The target was a transcriptional regulator from Comamonadaceae, or possibly a single domain of one, and the binder was a nanobody (VHH) of 120 residues. All structures and binding effects described here came from computation rather than experiment.

Target sequence: MNLRSYLDLLPHGDIRKFAQRLCISSVYLQQLAARLDGRRPSPGLCRRIERETDGAVTLAELRPEDWMEIWPEIAESQSAAIVPA

Starting nanobody: QVQLQESGGGLVQPGGSLRLSCTASESLSNFLTMGWYRQISGKERELVARINMEPGFTDYSDSVKGRFTITRDNTKNTVYLQMNSLKRGDTAVYYCNALFVEDKRLSKIWGQGTQVTVSS

The two are predicted to dock like this:
Amino acid sequence: MNLRSYLDLLPHGDIRKFAQRLCISSVYLQQLAARLDGRRPSPGLCRRIERETDGAVTLAELRPEDWMEIWPEIAESQSAAIVPA
Amino acid sequence: QVQLQESGGGLVQPGGSLRLSCTASESLSNFLTMGWYRQISGKERELVARINMEPGFTDYSDSVKGRFTITRDNTKNTVYLQMNSLKRGDTAVYYCNALFVEDKRLSKIWGQGTQVTVSS
Repeated sequence: MNLRSYLDLLPHGDIRKFAQRLCISSVYLQQLAARLDGRRPSPGLCRRIERETDGAVTLAELRPEDWMEIWPEIAESQSAAIVPA
Repeated sequence: QVQLQESGGGLVQPGGSLRLSCTASESLSNFLTMGWYRQISGKERELVARINMEPGFTDYSDSVKGRFTITRDNTKNTVYLQMNSLKRGDTAVYYCNALFVEDKRLSKIWGQGTQVTVSS
């Protein structure tokens, strides 16, 4: 799911706590969710968001243009995981 | 009411393999993510492997990368953890969990756990 949709499922007080766990301001978090000026989280922040959302918000959702270049090993392993065992 | 049932735990020698299963009472398409966590005696529960149901992204802890594989079978509402090259340090209770949306809120559920013991 996208970051905006994830945050909309949280109570407003929990959005501030979520930003604190990410070590960022609530303002910056809302700017990332709104995709203001094409803002994208740093690679490290993307991994923290993925972890803190239990994988609900993906690296591809956070950085759609370049996630495969940043994490080629993850991109390769994801095509294998889609195939049923 | 959503339920998860783990199975497949047991006793195995170092270097051996096991496959854990987690069967949901509902379609896997109803979940955002499913994952395997483990609790080593005297330690906090830690992530082992996770799968995002859409688009199918996987993530692994560094301690299991290259040895463990998470997969799913949507027709059986089941997620698997294939554990290869098992080490004594992998001895733990393994828990399945699922993350989903219920009544406009995030909800998380846990299975009851299955014991994995790696011993010579």

Residues are numbered sequentially along each chain, without an antibody numbering scheme. The site centred on the target's loop from Asp54 to Thr58, with Met1, Tyr6 and Leu9 near the N-terminus and Arg47, Glu50, Ala60, Trp67, Gln78 and Ala81 completing the surface. The nanobody's CDR1 and CDR2 met the central loop, CDR2 extended towards the C-terminal residues, and CDR3 reached Tyr6, Leu9 and Asp54. Each round edited the best design so far, initially the starting nanobody, and was judged against it.

In the first round, Leu106→Tyr underperformed in silico. This CDR3 leucine had rested against the target's Tyr6 and Leu9, whereas the tyrosine variant could not be placed on the target with confidence. A larger, more rigid ring with a polar tip may have fitted this hydrophobic patch poorly, and leucine was retained.

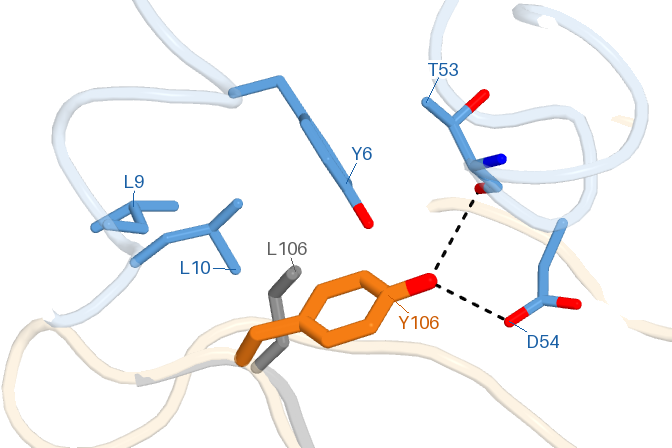
Leu106→Tyr near the target's Tyr6, Leu9 and Leu10, with the old side chain in gray, the new one in orange and target residues in blue. Throughout, dashed lines are the polar contacts of just the one model drawn; some don't hold up in repeat predictions, and the text doesn't count them.

With Thr58→Asp in CDR2, the modelled interface deteriorated. The binder's threonine had lain against the target's Ala81, but aspartate made no persistent contact. A carboxylate is probably a poor partner for an alanine methyl group, and the edit was discarded.

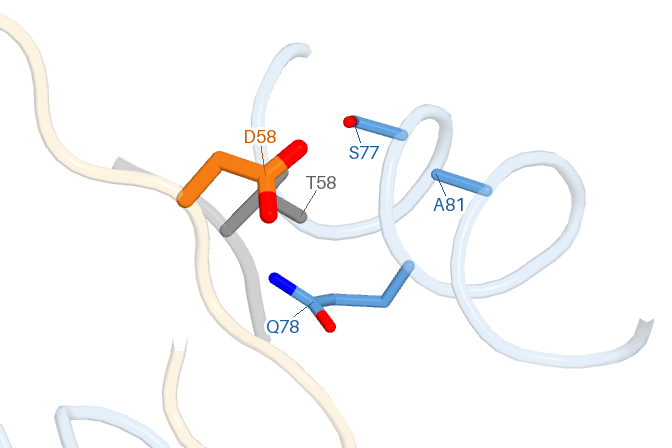
The binder's Thr58→Asp beside the target's Ser77, Gln78 and Ala81.

Val101→Ile in CDR3 was predicted to be tolerated, without advantage. Both side chains touched the target's Leu9. The binder's Leu106 gained a backbone-to-backbone hydrogen bond with Leu9 and its Thr33 reached Ala56, while its Phe57 lost Ala60. These shifts apparently balanced out, so valine stayed.

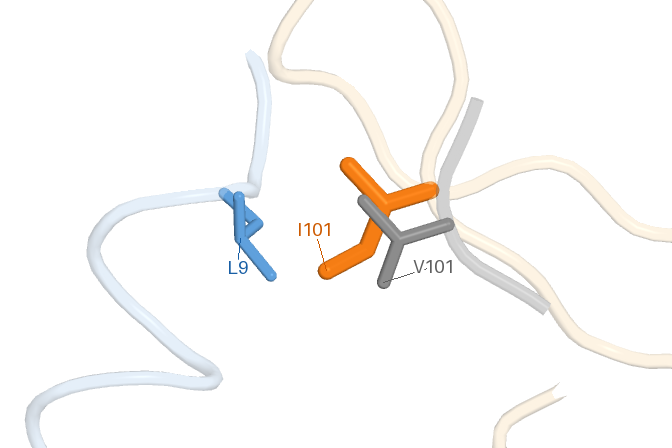
Val101→Ile next to the target's Leu9.

The Gly56→Ser + Leu99→Gln variant was predicted to bind more weakly and was set aside. Gly56 in CDR2 had only grazed the target's Gln78, Ala81 and Ile82, as Leu99 in CDR3 had grazed Thr53, Asp54 and Ala56. No reliable binding geometry emerged after the edits. Lost glycine flexibility or added polarity could have been responsible, but the two could not be separated.

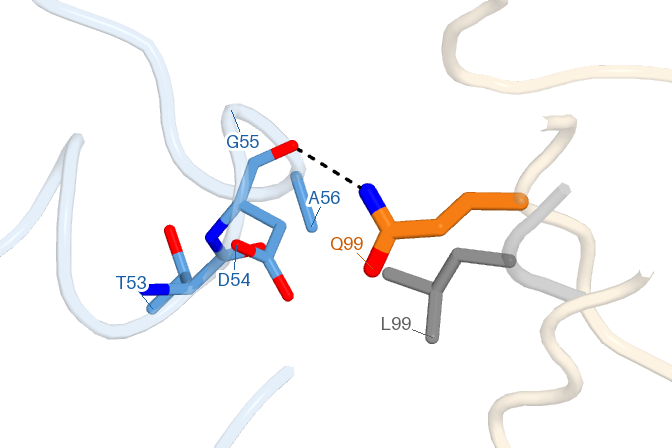
Leu99→Gln beside the target's Thr53, Asp54, Gly55 and Ala56.

Thr33→Val + Lys108→Gly was predicted to be severely damaging. Thr33 in CDR1 had contacted the target's Gly55 and hydrogen-bonded to the backbone of Asp54, whose side chain formed a salt bridge with Lys108 in CDR3. The pair of edits removed both the hydroxyl and the positive charge directed at this residue, which may explain why the variant had no dependable placement. It was not kept.

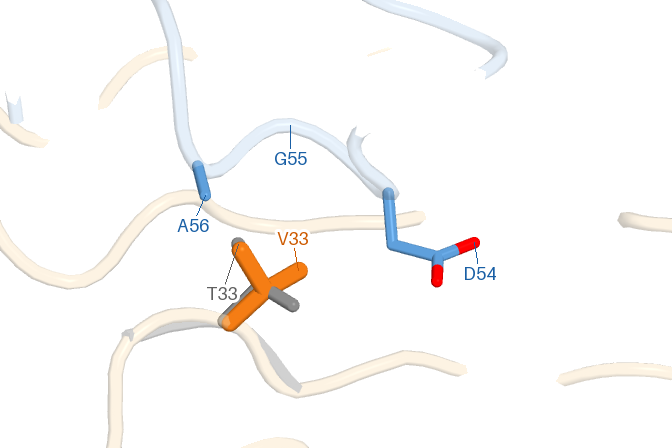
Thr33→Val near the target's Asp54, Gly55 and Ala56, with the variant superimposed on the earlier design's pose.

In the sixth round, Thr33→Ser + Arg105→Tyr underperformed in silico and was dropped. Serine preserved threonine's contacts with the target's Asp54 and Gly55, while the CDR3 tyrosine found no steady partner where arginine had brushed Leu9. The binder's Asn52 lost its hydrogen bond to the Gly55 backbone, although its Asp59 gained a salt bridge with Arg51 and its Leu99 settled against Asp54. These mixed changes did not identify a cause.

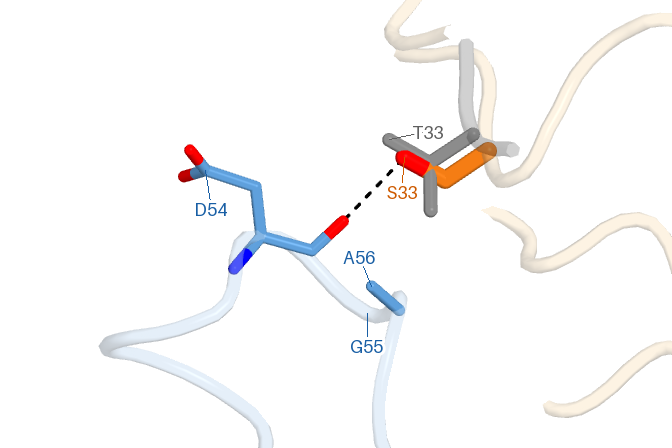
Thr33→Ser alongside the target's Asp54, Gly55 and Ala56.

After Phe57→Asp, the modelled interface deteriorated sharply. This CDR2 ring had nestled among the target's Thr58, Ala60, Trp67 and Gln78, and without it the complex could not be modelled confidently. Aspartate offers little nonpolar surface and is costly to withdraw from water, so it was probably ill suited to this largely hydrophobic site. Phenylalanine remained.

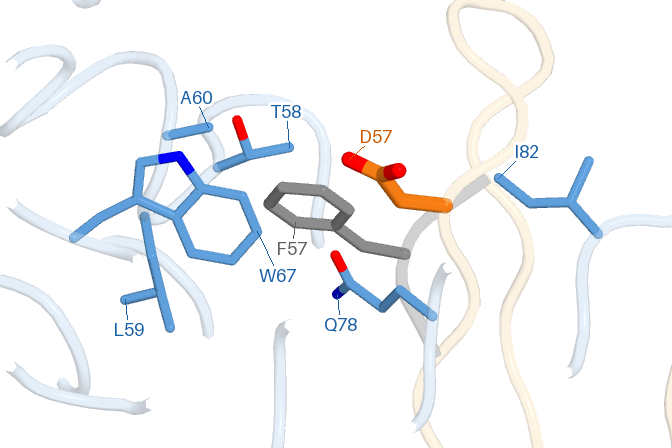
Phe57→Asp among the target's Thr58, Leu59, Ala60, Trp67 and Gln78.

Weaker binding was predicted for Leu32→Ser + Thr58→Asp. Leu32 in CDR1 had leaned on the target's Met1 and Ala56, whereas serine only skimmed Met1. The binder's Asp58 gave up the Ala81 contact and formed a backbone hydrogen bond to Gln78. Because Thr58→Asp had underperformed alone, the cost of losing the leucine was uncertain. Neither edit was adopted.

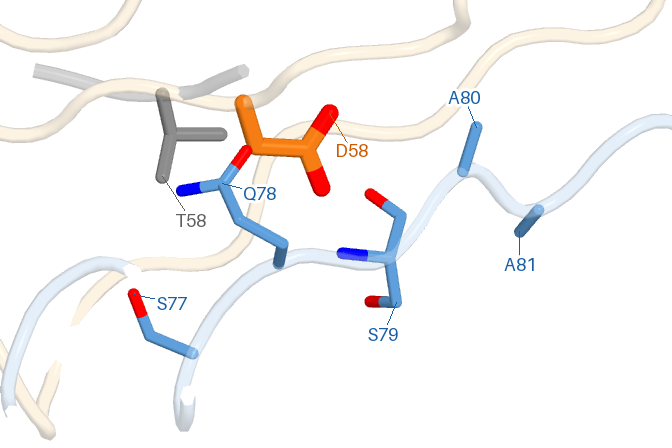
The binder's Thr58→Asp beside the target's segment from Ser77 to Ala81.

The CDR2 pair Thr58→Met + Asp59→Asn outperformed the starting nanobody in silico. Methionine kept the contact with the target's Ala81, added packing against Gln78 and hydrogen-bonded to that residue through the backbone. The binder's Asp59 had formed a salt bridge with Arg47 but also sat near the like-charged Glu50; neutral asparagine gave up the bridge and instead lay against Glu50 and hydrogen-bonded to it. Elsewhere, the binder's Leu32 lost Ala56. Broader packing, relief of repulsion or both could account for the gain, and this variant became the best design so far.

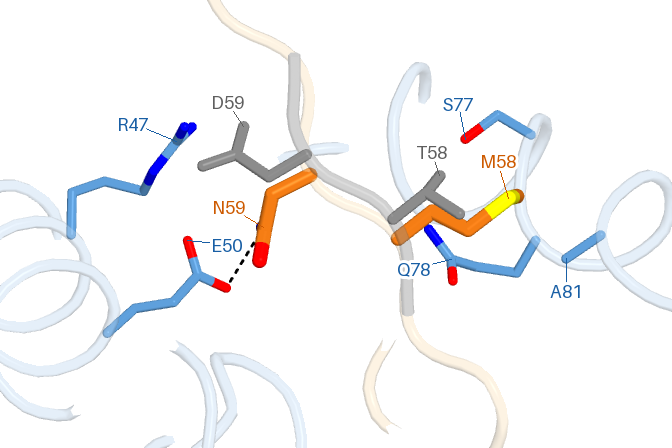
Thr58→Met + Asp59→Asn with the target's Arg47, Glu50, Ser77, Gln78 and Ala81.

With Asn30→His + Thr33→Val in CDR1, the modelled interface improved, and both edits were carried forward. Neither residue at position 30 engaged the target steadily. Valine, similar in shape to threonine but lacking its hydroxyl, lost the hydrogen bond to the target's Asp54 backbone and rested on Gly55 and Ala56. The binder's Arg50 moved its hydrogen bond from the backbone of Asp54 to that of Glu50. Valine could not be credited alone, but its acceptance here suggested that Lys108→Gly had driven the loss in round five, albeit in a different background.

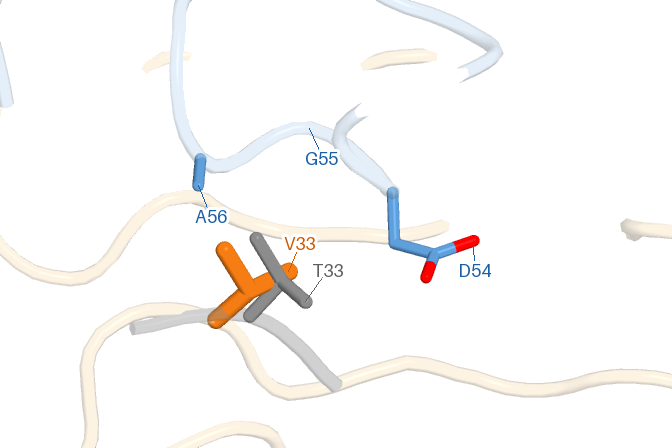
Thr33→Val against the target's Asp54, Gly55 and Ala56.

Glu54→Thr in CDR2 left predicted binding essentially unchanged. Neither side chain made lasting contact with the target in this background, so removing the charge seemingly mattered little. The binder kept its glutamate.

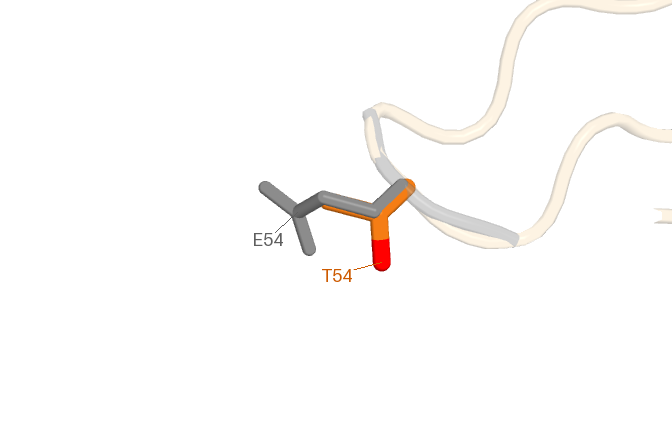
The binder's Glu54→Thr, with no target residue near enough to be drawn.

Arg50→Pro was predicted to be highly damaging and was rejected. This CDR2 arginine had stretched along the target's Asp54 and Gly55 and hydrogen-bonded to the Glu50 backbone; proline touched only Gly55. The nanobody shifted position, its Phe57 losing contacts it had by then acquired with Leu59 and Ile74, and its Met58 losing the hydrogen bond to Gln78. A new hydrogen bond from the binder's Tyr37 to Asp54 did not compensate. Proline lacks arginine's reach and may also have strained the backbone.

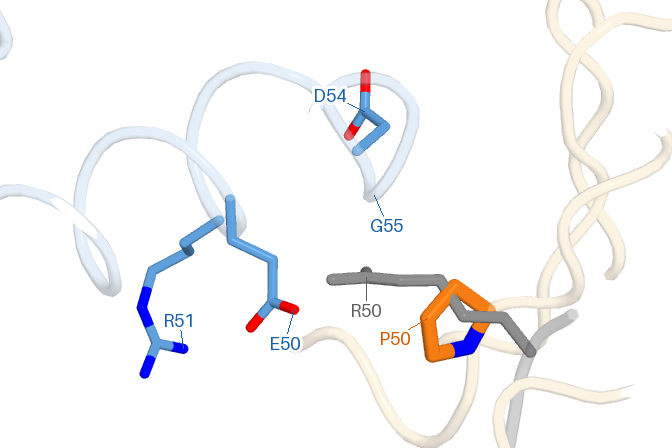
Arg50→Pro near the target's Glu50, Arg51, Asp54 and Gly55.

The Pro55→Ser variant was predicted to bind more tightly and became the best design so far. Proline had made no steady contact, and serine merely grazed the target's Thr58. However, the binder's neighbouring Glu54 gained a hydrogen bond to the backbone of Met1. The benefit was therefore probably indirect, with the removal of proline's constraint letting CDR2 settle differently.

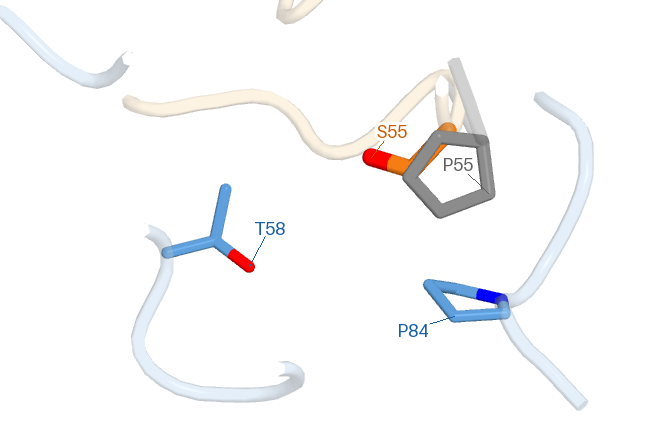
Pro55→Ser near the target's Thr58 and Pro84.

Arg50→Tyr + Ser55→Asp underperformed by a wide margin in silico and was discarded. Tyrosine kept the contact with the target's Gly55 but exchanged Asp54 for packing and a hydrogen bond with Glu50, while aspartate only brushed Thr58 and Gln78. The binder's Tyr37 hydrogen-bonded to Asp54, its Met58 lost packing on Gln78, and its Lys65 came close to the like-charged Arg47. Removing a positive charge near two acidic target residues while adding a negative one may have been unfavourable, although neither edit was tested alone.

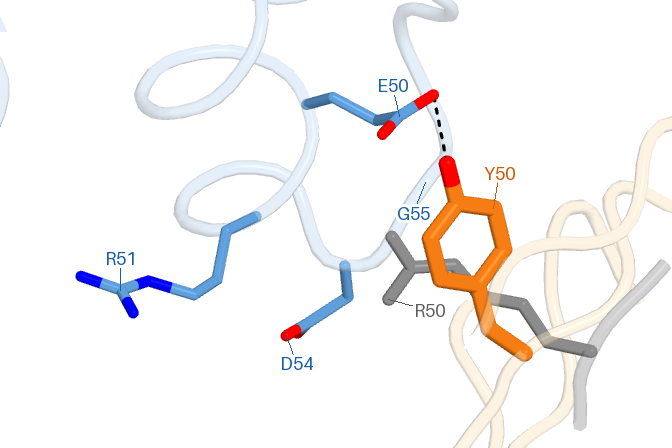
Arg50→Tyr with the target's Glu50, Arg51, Asp54 and Gly55.

In round fifteen, Phe57→Leu caused the modelled interface to deteriorate. Leucine still reached the target's Thr58, Trp67 and Gln78 but no longer Leu59, Ala60 or Ile74, and the binder's framework Tyr60 lost its contact with Ser77. Hydrophobicity alone thus appeared insufficient; the larger, flat ring seemed to fill the site more completely, and it was retained.

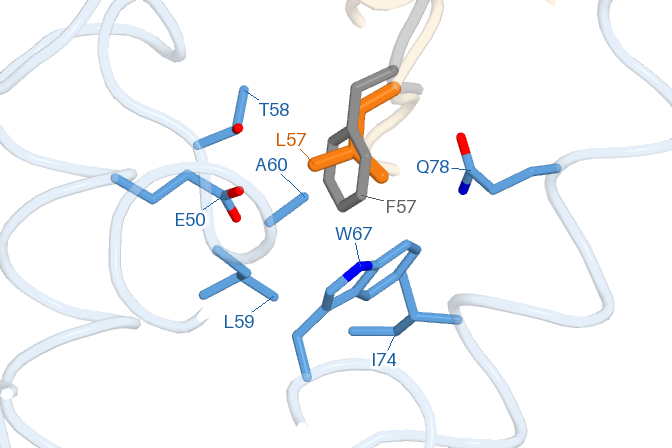
Phe57→Leu among the target's Thr58, Leu59, Ala60, Trp67, Ile74 and Gln78.

Lys108→Tyr was predicted to be tolerated, performing about as well as the best design so far. The salt bridge with the target's Asp54 gave way to a hydrogen bond and packing against the same residue, while the binder's Met58 lost Ala81. A neutral donor could apparently stand in for the positive charge, but with no clear gain, lysine stayed.

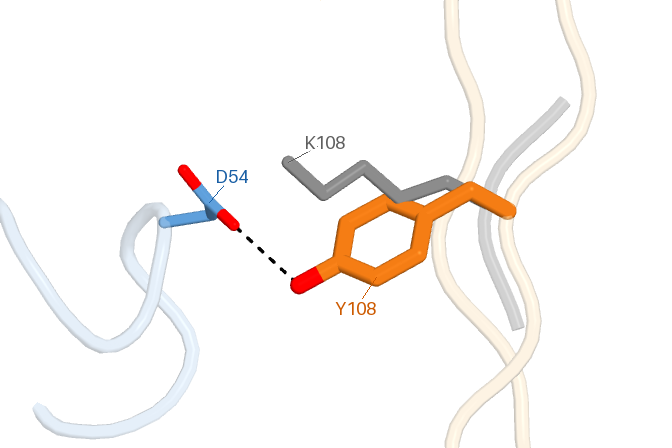
Lys108→Tyr beside the target's Asp54.

For Phe57→Tyr + Leu106→Asp, binding was predicted to be much weaker. The edits added a hydroxyl to the ring lying against the target's Leu59, Trp67 and Ile74, and put a charge where leucine had met Tyr6 and Leu9. No trustworthy arrangement of the complex resulted, and the pair was dropped. Either edit could have disturbed hydrophobic packing, so the effect of tyrosine alone remained unknown.

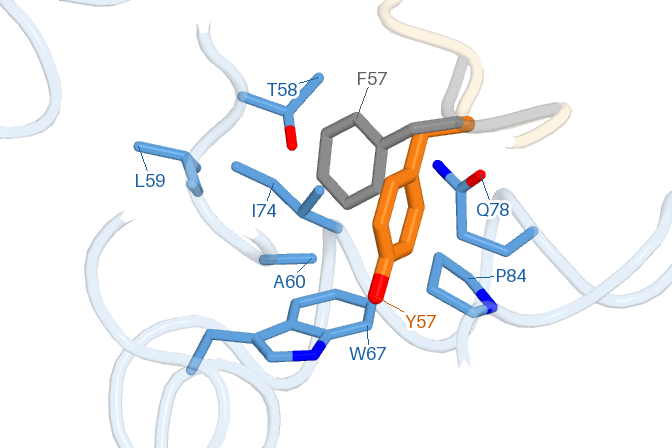
Phe57→Tyr near the target's Thr58, Leu59, Ala60, Trp67, Ile74 and Gln78, with the variant overlaid on the earlier design's pose.

With Asn52→Thr + Phe57→Lys, the modelled interface deteriorated severely, and neither edit was kept. Asn52 in CDR2 had hydrogen-bonded to the backbone of the target's Gly55 and Ala56 and touched Thr58. Shorter threonine might not have reached these partners, and lysine brought a charge to the hydrophobic site around Trp67. The variant's position on the target was too uncertain to distinguish these explanations.

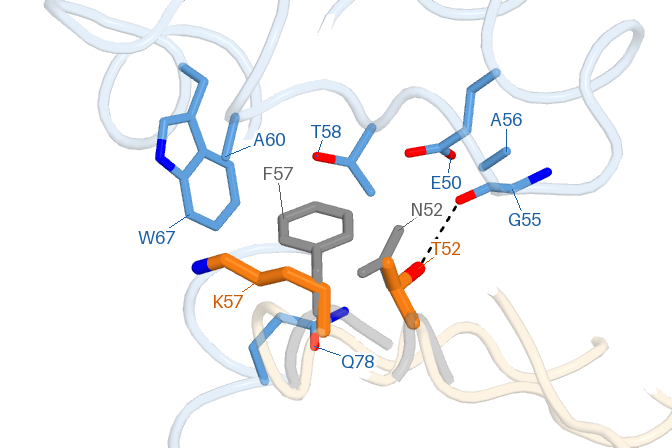
Asn52→Thr + Phe57→Lys near the target's Gly55, Ala56, Thr58, Trp67 and Gln78.

Val101→Phe made no appreciable difference in silico. Like valine, the ring contacted the target's Leu9, and the binder's Val33 additionally touched Asp54. Together with the isoleucine result, this suggested that position 101 accommodated hydrophobic side chains of different sizes without rewarding bulk. Valine was retained.

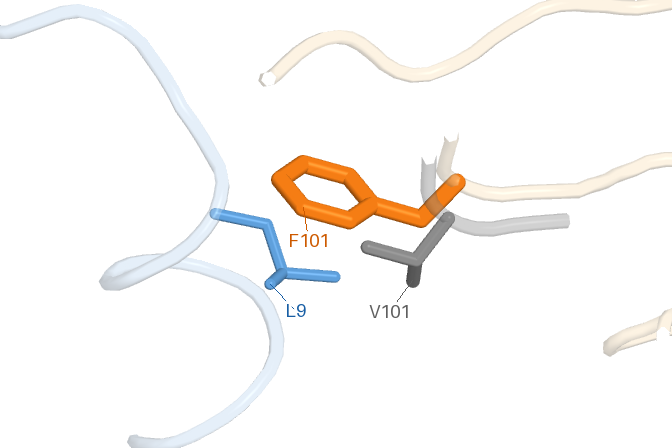
Val101→Phe against the target's Leu9.

The best design overall was the one from round thirteen, carrying Asn30→His + Thr33→Val + Pro55→Ser + Thr58→Met + Asp59→Asn. It was predicted to bind far more tightly than the starting nanobody, and its interface was modelled with confidence.

Final nanobody: QVQLQESGGGLVQPGGSLRLSCTASESLSHFLVMGWYRQISGKERELVARINMESGFMNYSDSVKGRFTITRDNTKNTVYLQMNSLKRGDTAVYYCNALFVEDKRLSKIWGQGTQVTVSS

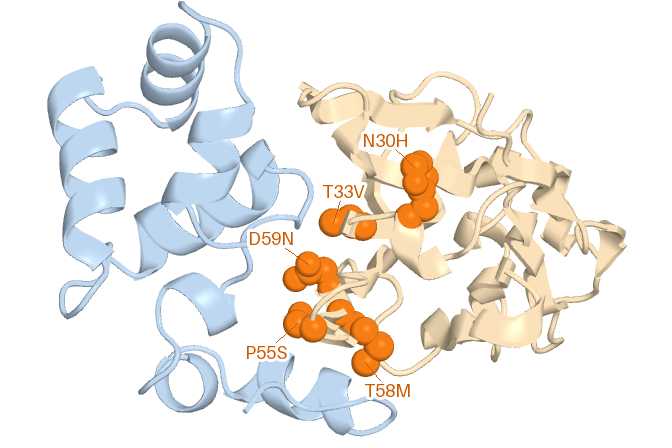
The whole final complex, with the target in pale blue, the binder in pale orange and the side chains that differ from the start as orange spheres.

The predictions favoured a binder anchored by CDR2. Phe57 suited the surface formed by the target's Thr58, Leu59, Ala60, Trp67, Ile74 and Gln78 better than any replacement tried. Arg50 and Asn52 provided a long, positively charged side chain and a hydrogen-bonding amide along the target's Asp54 to Ala56 loop. The preferred design also paired a flexible, nonpolar Met58 against Gln78 and Ala81 with a neutral Asn59 facing Glu50, and had serine in place of proline at position 55, with its Glu54 reaching the Met1 backbone.

Around this core, the models favoured the binder's Leu32 on Met1, Val33 on Gly55 and Ala56, a hydrophobic residue at 101 on Leu9, and Leu106 on Tyr6 and Leu9. Position 108 was served equally by lysine or tyrosine, each able to donate a hydrogen bond to the target's Asp54. The predictions argued against a smaller or charged residue at binder position 57, proline at 50, aspartate at 58 and tyrosine at 106. Less certainly, since these edits came in pairs, they also disfavoured glycine at 108, aspartate at 106 and tyrosine at 50.